A binder for this patch of the manganese transport regulator faces a problem of mixed chemistry. The site's helices expose aromatic and aliphatic side chains alongside charged ones, and the neighboring loops and strands add polar groups. Covering the greasy parts is usually rewarding, but any polar group that loses its water along the way needs a new partner.

The target sequence is: MDTSNQNKKNITASLEDYLETIYFLNNEEGVRVTDIATHLSISKPSVNRAINTLKSQGLVTHEHYGALFLTDEGLKIAKNLAKRHFVLKRFLHKVLKVEASVAEQEACMIEHCLSAETFEKLEKFVDTVLKK

The starting binder, a nanobody, is: EVQLVESGGGLVQPGGSLRLSCAASGFTFSSYLMSWVRQAPGKGLEWIGRIFDFGQTRYNPSLESLVTISRDNSKNTLYLQMNSLRAEDTATYYCARERIVVNGKGVRRDYWGQGTTVTVSS

The two are predicted to dock like this:
Amino acid sequence: MDTSNQNKKNITASLEDYLETIYFLNNEEGVRVTDIATHLSISKPSVNRAINTLKSQGLVTHEHYGALFLTDEGLKIAKNLAKRHFVLKRFLHKVLKVEASVAEQEACMIEHCLSAETFEKLEKFVDTVLKK
Amino acid sequence: EVQLVESGGGLVQPGGSLRLSCAASGFTFSSYLMSWVRQAPGKGLEWIGRIFDFGQTRYNPSLESLVTISRDNSKNTLYLQMNSLRAEDTATYYCARERIVVNGKGVRRDYWGQGTTVTVSS
Repeated sequence: MDTSNQNKKNITASLEDYLETIYFLNNEEGVRVTDIATHLSISKPSVNRAINTLKSQGLVTHEHYGALFLTDEGLKIAKNLAKRHFVLKRFLHKVLKVEASVAEQEACMIEHCLSAETFEKLEKFVDTVLKK
Repeated sequence: EVQLVESGGGLVQPGGSLRLSCAASGFTFSSYLMSWVRQAPGKGLEWIGRIFDFGQTRYNPSLESLVTISRDNSKNTLYLQMNSLRAEDTATYYCARERIVVNGKGVRRDYWGQGTTVTVSS
């Protein structure tokens, strides 16, 4: 296991989960801290700390009355993460025949561990095996 | 031109099931988020859920146990499966194309179908 990737991913993986969650929960009025906390089963203070970091990195905006919105850069990253999650879930569930709920949980854990190159090869493999 | 055409509505008994379809044309269906929205007589719009271009779904929590949204990108068709229907599910059901808008604006539904009416009645 590449230790340097794990260390760098420590902060990035946690923040990536929040971006993906904001993308998933997005609606006309944005996303509320309460909804993120419920979805991830964590405390509101933990969510607020992560949101402050994401704001400082230019990935989200925090409007009056608590609504969160993605920036252009945040949306780009969040869409990519959502795609990675879906492809990994399809691999686990449809190719490896892992039960759907387990595939969902394990896709969440794996999506932060793959390099871009490995993911692209995996995606092509999944597309080939599941084509038709 | 963008078109969304719902079908499959009608009269159904309480406890019954129904599957609605939405045929899409005039755009690259596989690249867009899609949603279902309903409007009961005399009421406002109620969002049912969305399906992402890659197939993940998200639902209104109050309806999550009753509905399943799916898509078939090869047929340009969006589906809504509804189970255990109740009189309160009587409504016009719309499909809509969704786009995420940034910079202080969330989700926008830029094209809507004409709707299909579901009546749940004895």

Residues are numbered sequentially along each chain, not by an antibody scheme. All structures and binding outcomes here are computational estimates, and none has been measured. The nanobody meets the target with its CDR2 and CDR3 loops. Each mutant is built on the best design so far, the incumbent, and compared with it.

Q56M+R109N is predicted to be favorable for binding. In CDR2, Met56 keeps glutamine's contact with target Phe24 and also reaches Phe86, plausibly because a flexible, nonpolar chain suits these rings. In CDR3, Asn109 gives up arginine's salt bridge to target Glu28. Elsewhere, binder Asp53 gains a salt bridge to target Lys79 and binder Val101 a backbone hydrogen bond to target Asn26, while binder Arg58 loses its bonds to the target backbone at Leu25 and Asn26. Neither mutation can claim sole credit, and both carry forward.

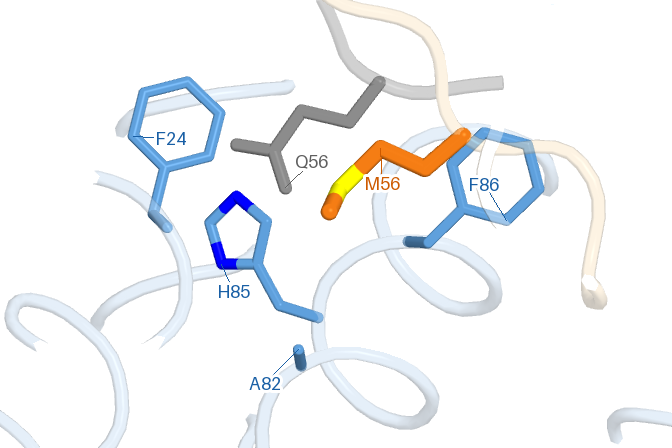
Q56M beside target Phe24, Ala82, His85 and Phe86, with the old side chain gray, the new one orange and target residues blue. Dashes in these pictures mark polar contacts in a single prediction; the text goes by what most predictions agree on, which may be fewer bonds.

Benchmarked against the incumbent, the I100L+N103V mutant ranks far lower for predicted binding. In CDR3, Ile100 normally rests against target Tyr23, Asn26 and Leu75, while Asn103 pairs backbone to backbone with target Leu70. The mutant cannot be placed reliably, so its contacts are unknown, though altered branching could upset the loop's fit.

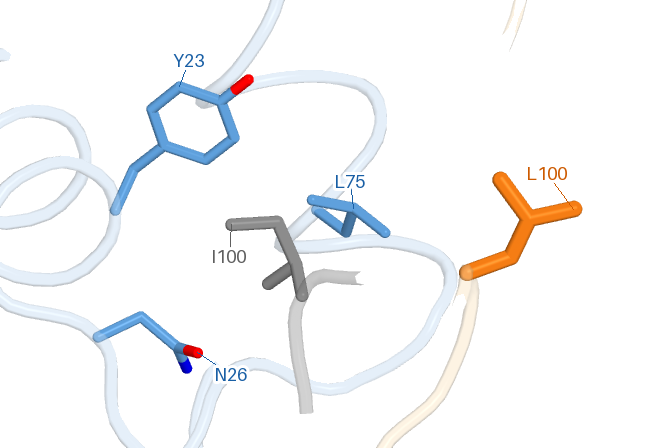
I100L laid onto the incumbent's pose, near target Tyr23, Asn26 and Leu75.

The D53N+I100V mutant shows poorer modelled binding. Val100 still meets the same target residues as isoleucine, but neutral Asn53 loses the salt bridge to target Lys79 and finds no lasting replacement. The missing charge is the likelier cause, although valine's smaller surface may also cost something.

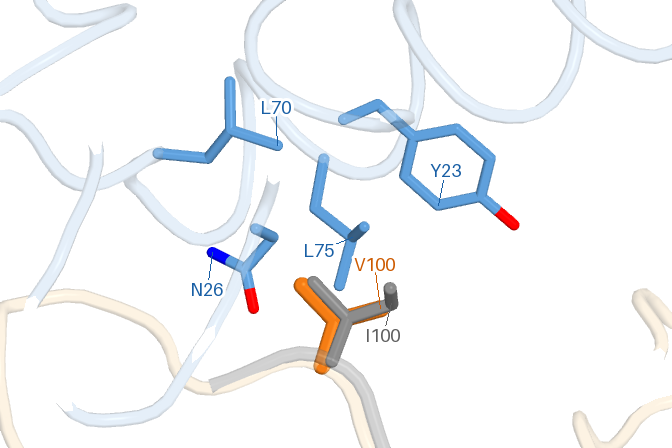
I100V among target Tyr23, Asn26, Leu70 and Leu75.

As a variant of the incumbent, R50L+V102I is expected to be a much weaker binder. Arg50 in CDR2 only grazes target Phe24 and Asn26 beforehand, while Val102 in CDR3 sits against target Leu70, Thr71 and Leu75. No dependable arrangement emerges for the mutant. Isoleucine may crowd its niche, or losing arginine's polar tip may matter more than its light contact suggests.

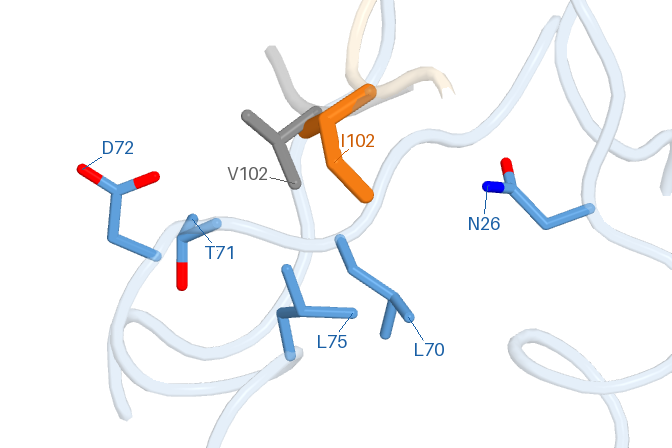
V102I with target Asn26, Leu70, Thr71, Asp72 and Leu75.

For the F54W+R108Y mutant, the interface is computed to bind far worse. The incumbent's Phe54, in CDR2, lies on a target helix at Ala82, Lys83 and Phe86. Its Arg108, in CDR3, touches target Glu28 and makes a backbone hydrogen bond to it. The new geometry is uncertain, but tryptophan may be too bulky, and tyrosine removes a positive charge beside an acid.

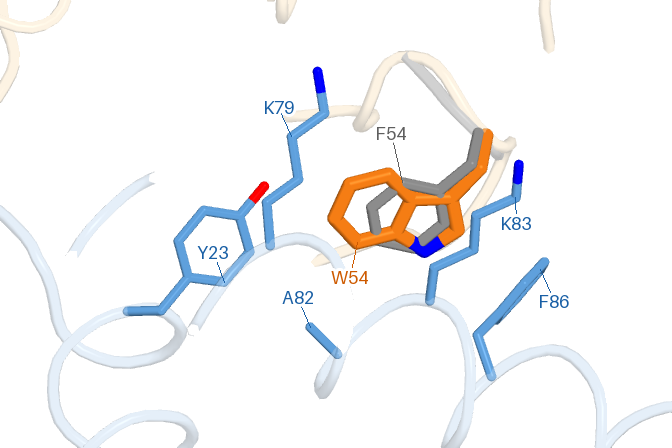
F54W overlaid on the incumbent's pose, with target Tyr23, Lys79, Ala82, Lys83 and Phe86.

The binder is altered by F52M+N103L, and its predicted grip loosens. Met52 in CDR2 contacts target Tyr23 as phenylalanine does, and Leu103 keeps the backbone bond to target Leu70. Binder Phe54 gains contact with target Lys79, while binder Ile100 slips away from target Asn26. These modest shifts do not clearly explain the decline.

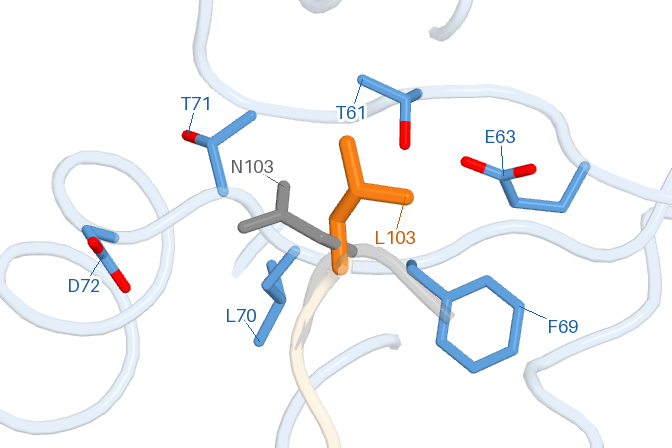
N103L near target Thr61, Glu63, Phe69 and Leu70.

F52Y+D53G is unfavorable for predicted binding. Tyr52 keeps target Tyr23, adds contact with Phe24 and hydrogen-bonds to its backbone. Gly53, however, forfeits the salt bridge to target Lys79, and binder Val102 loses touch with target Thr71. Whatever the new hydrogen bond is worth, it does not appear to cover the costs.

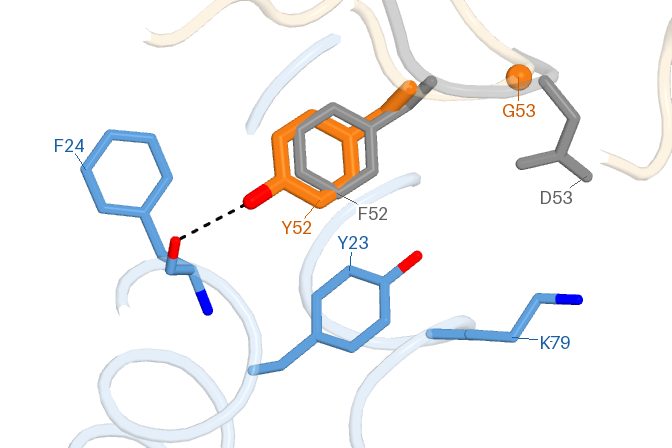
F52Y+D53G facing target Tyr23, Phe24 and Lys79.

Set against the incumbent, G55M+N103L ranks far lower for computed binding. Gly55 in CDR2 originally skims target Phe86, and the mutant has no trustworthy placement. Because Leu103 preserves its backbone bond to target Leu70 in F52M+N103L, suspicion falls on Met55. The loop may need glycine's small size or its unusual backbone freedom.

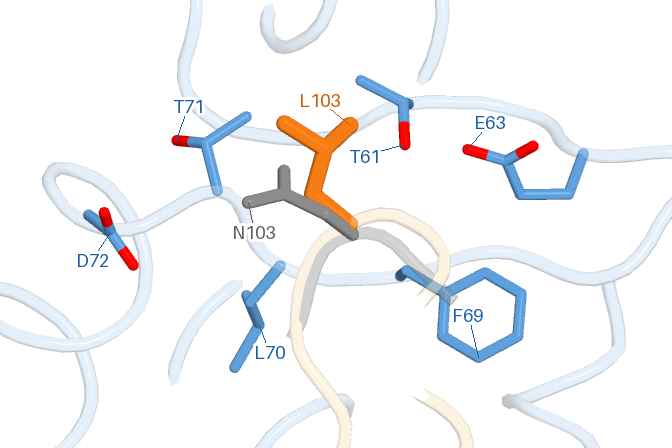
N103L alongside target Phe69, Leu70, Thr71 and Asp72.

The V102T+K105S mutant shows poorer binding in the predictions. Thr102 retains valine's contacts with target Leu70, Thr71 and Leu75 and adds a hydrogen bond to Asp72. Position 105, also in CDR3, has no consistent target contact as lysine or serine. Threonine is shaped like valine, so the cost may lie in moving a hydroxyl out of water and next to leucines, though an indirect effect of Ser105 remains possible.

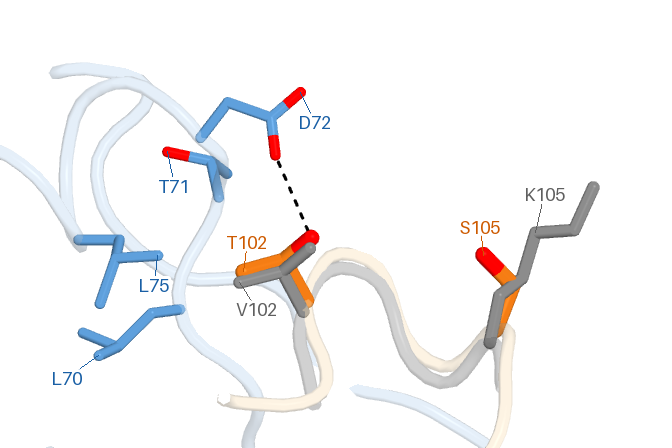
V102T+K105S with target Leu70, Thr71, Asp72 and Leu75.

Built on the incumbent, D53P+G104Y is a weaker predicted binder. Pro53 trades the salt bridge to target Lys79 for a glancing touch on Tyr23. In CDR3, Tyr104 only brushes target Phe69, much as glycine does. Binder Arg58 regains hydrogen bonds to the target backbone, but binder Ile100 and Val101 let go of target Asn26, suggesting that the interface shifts beyond the mutated sites.

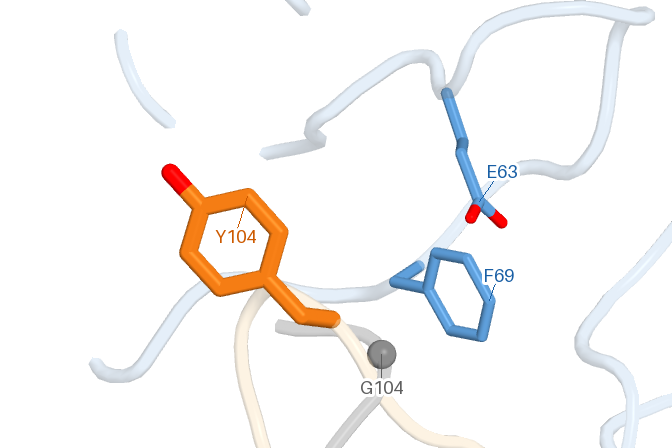
G104Y next to target Glu63 and Phe69.

For F54E+G55F, the modelled interface binds far worse, and the mutant's position on the target is unresolved. Glutamate puts a charge where Phe54 covers target Ala82, Lys83 and Phe86, while a large ring replaces the adjacent glycine. Either could be damaging, and an aromatic residue one place along does not seem to substitute.

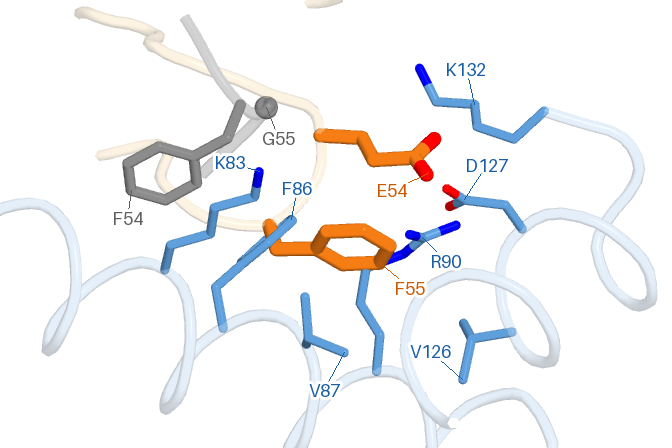
F54E+G55F laid onto the incumbent's pose, near target Lys83, Phe86, Val87 and Arg90.

The binder is altered by F52S+R58N, and its predicted grip tightens. Ser52 makes only faint contact with target Tyr23, where phenylalanine sat firmly. Asn58 still touches target Phe24 but loses arginine's hydrogen bond to that residue's backbone and its contact with Leu25. The visible gain is that binder Met56 now reaches target Tyr23, perhaps because a smaller residue at 52 makes room. This mutant becomes the incumbent.

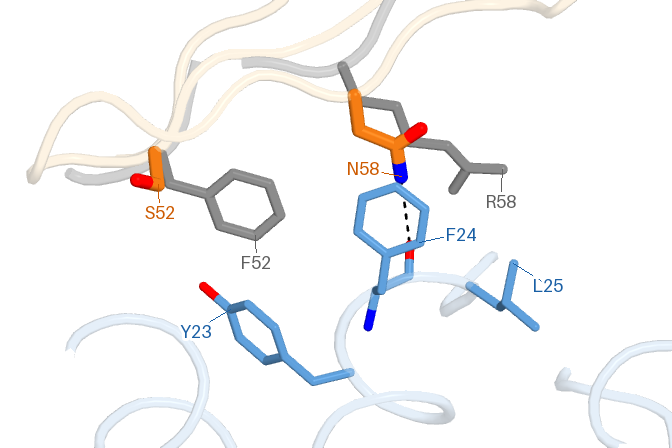
F52S+R58N beside target Tyr23, Phe24 and Leu25.

N58R+V107R is favorable for computed binding. The restored Arg58 recovers its hydrogen bond to the backbone of target Phe24 and its contact with Leu25. In CDR3, Arg107 only skims target Glu28, as valine does, though its charge could attract that acid at a distance. Both mutations carry forward. The result hints that Ser52, more than Asn58, drives the preceding gain.

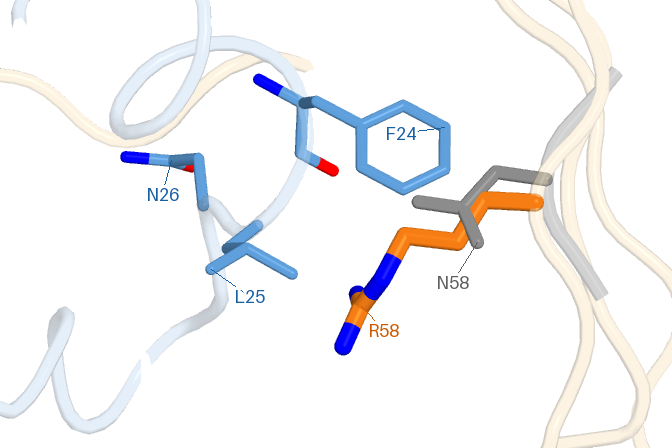
N58R against target Phe24, Leu25 and Asn26.

Compared with this incumbent, S52F+V102T ranks far lower for predicted binding. Phe52 returns to target Tyr23, and Thr102 again hydrogen-bonds to target Asp72. Meanwhile, binder Met56 loses target Tyr23, binder Phe54 loses target Lys79, and binder Arg50 loses a bond to the backbone of target Phe24. This fits a bulky residue at 52 obstructing its neighbors, although Thr102 may share the blame.

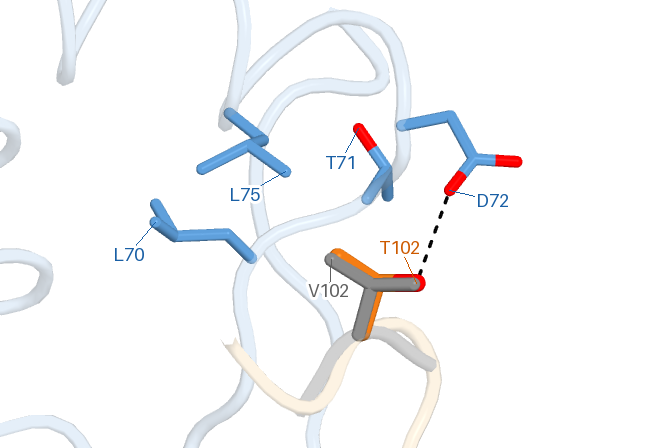
V102T amid target Leu70, Thr71, Asp72 and Leu75.

The F54L+G55L mutant shows much poorer modelled binding. The incumbent's Phe54 spans target Lys79, Ala82, Lys83 and Phe86, with Gly55 at the edge of that patch. No reliable structure reveals what the leucines do. Being nonpolar is apparently not enough here: the flat ring, the glycine or both seem to matter.

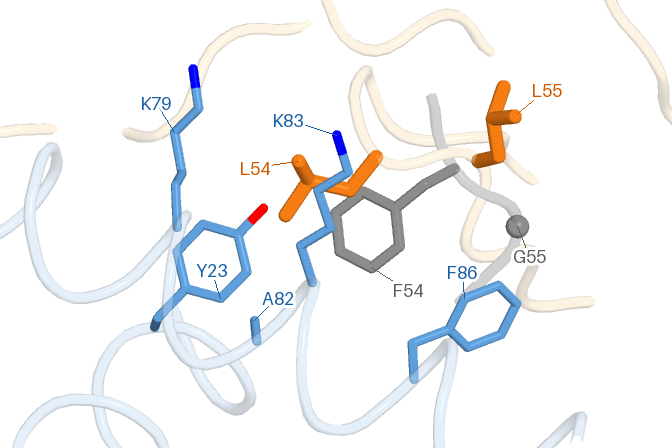
F54L+G55L with target Tyr23, Lys79, Ala82, Lys83 and Phe86.

As a variant of the incumbent, R50E+I100L is predicted to be a far weaker binder. Arg50 by now hydrogen-bonds to the target backbone at Phe24 and Asn26, whereas Glu50, unable to donate such bonds, makes no stable contact. Leu100 keeps target Tyr23 and Leu75 but loses Asn26, and binder Val101 loses its bond to that residue too. The combined retreat from this target loop probably contributes.

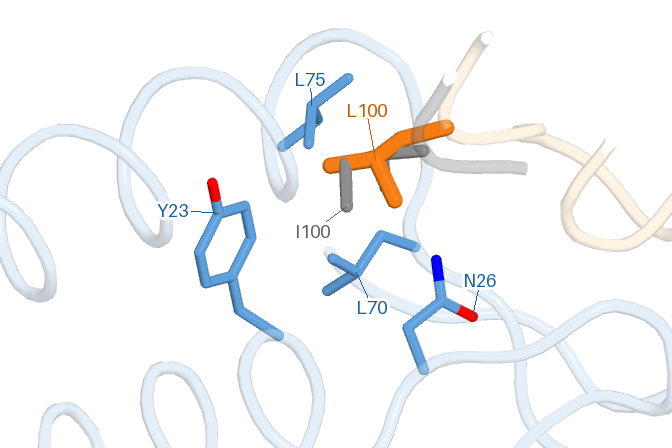
I100L surrounded by target Tyr23, Asn26, Leu70 and Leu75.

The best design overall is the incumbent formed by N58R+V107R. It differs from the start by F52S+Q56M+V107R+R109N, ranks far higher for predicted binding, and has a confidently modelled interface.

Its sequence is: EVQLVESGGGLVQPGGSLRLSCAASGFTFSSYLMSWVRQAPGKGLEWIGRISDFGMTRYNPSLESLVTISRDNSKNTLYLQMNSLRAEDTATYYCARERIVVNGKGRRNDYWGQGTTVTVSS

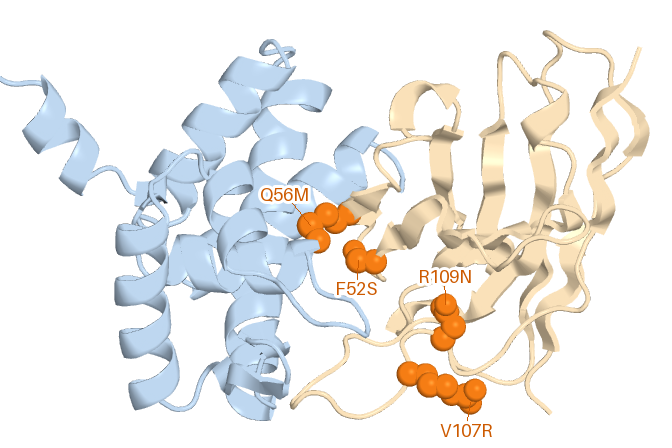
The whole final complex, with the target pale blue, the binder pale orange and side chains that differ from the start as orange spheres.

The predictions favor a binder that covers the target's helices with well-fitted nonpolar side chains. In CDR2, that means Phe54 over target Ala82 and Phe86, and flexible Met56 reaching target Tyr23, Phe24 and Phe86, with small Ser52 and Gly55 apparently leaving them room. In CDR3, it means branched Ile100 and Val102, both against target Leu75.

Polar partners complete the favored interface. Binder Asp53 supplies a negative charge for target Lys79, and binder Arg50 and Arg58 offer long hydrogen-bond donors to the target backbone around Phe24. Binder Val101, Asn103 and Arg108 make backbone hydrogen bonds with target Asn26, Leu70 and Glu28, respectively.

Because the mutations come in pairs, each single-position lesson is an inference. Still, the predictions argue against bulk at binder positions 52 and 55, removing the charges at 50 and 53, and even conservative swaps at 54, 100 and 102. An added hydrogen bond is no guarantee of improvement on this surface, so check what the neighboring residues lose alongside it.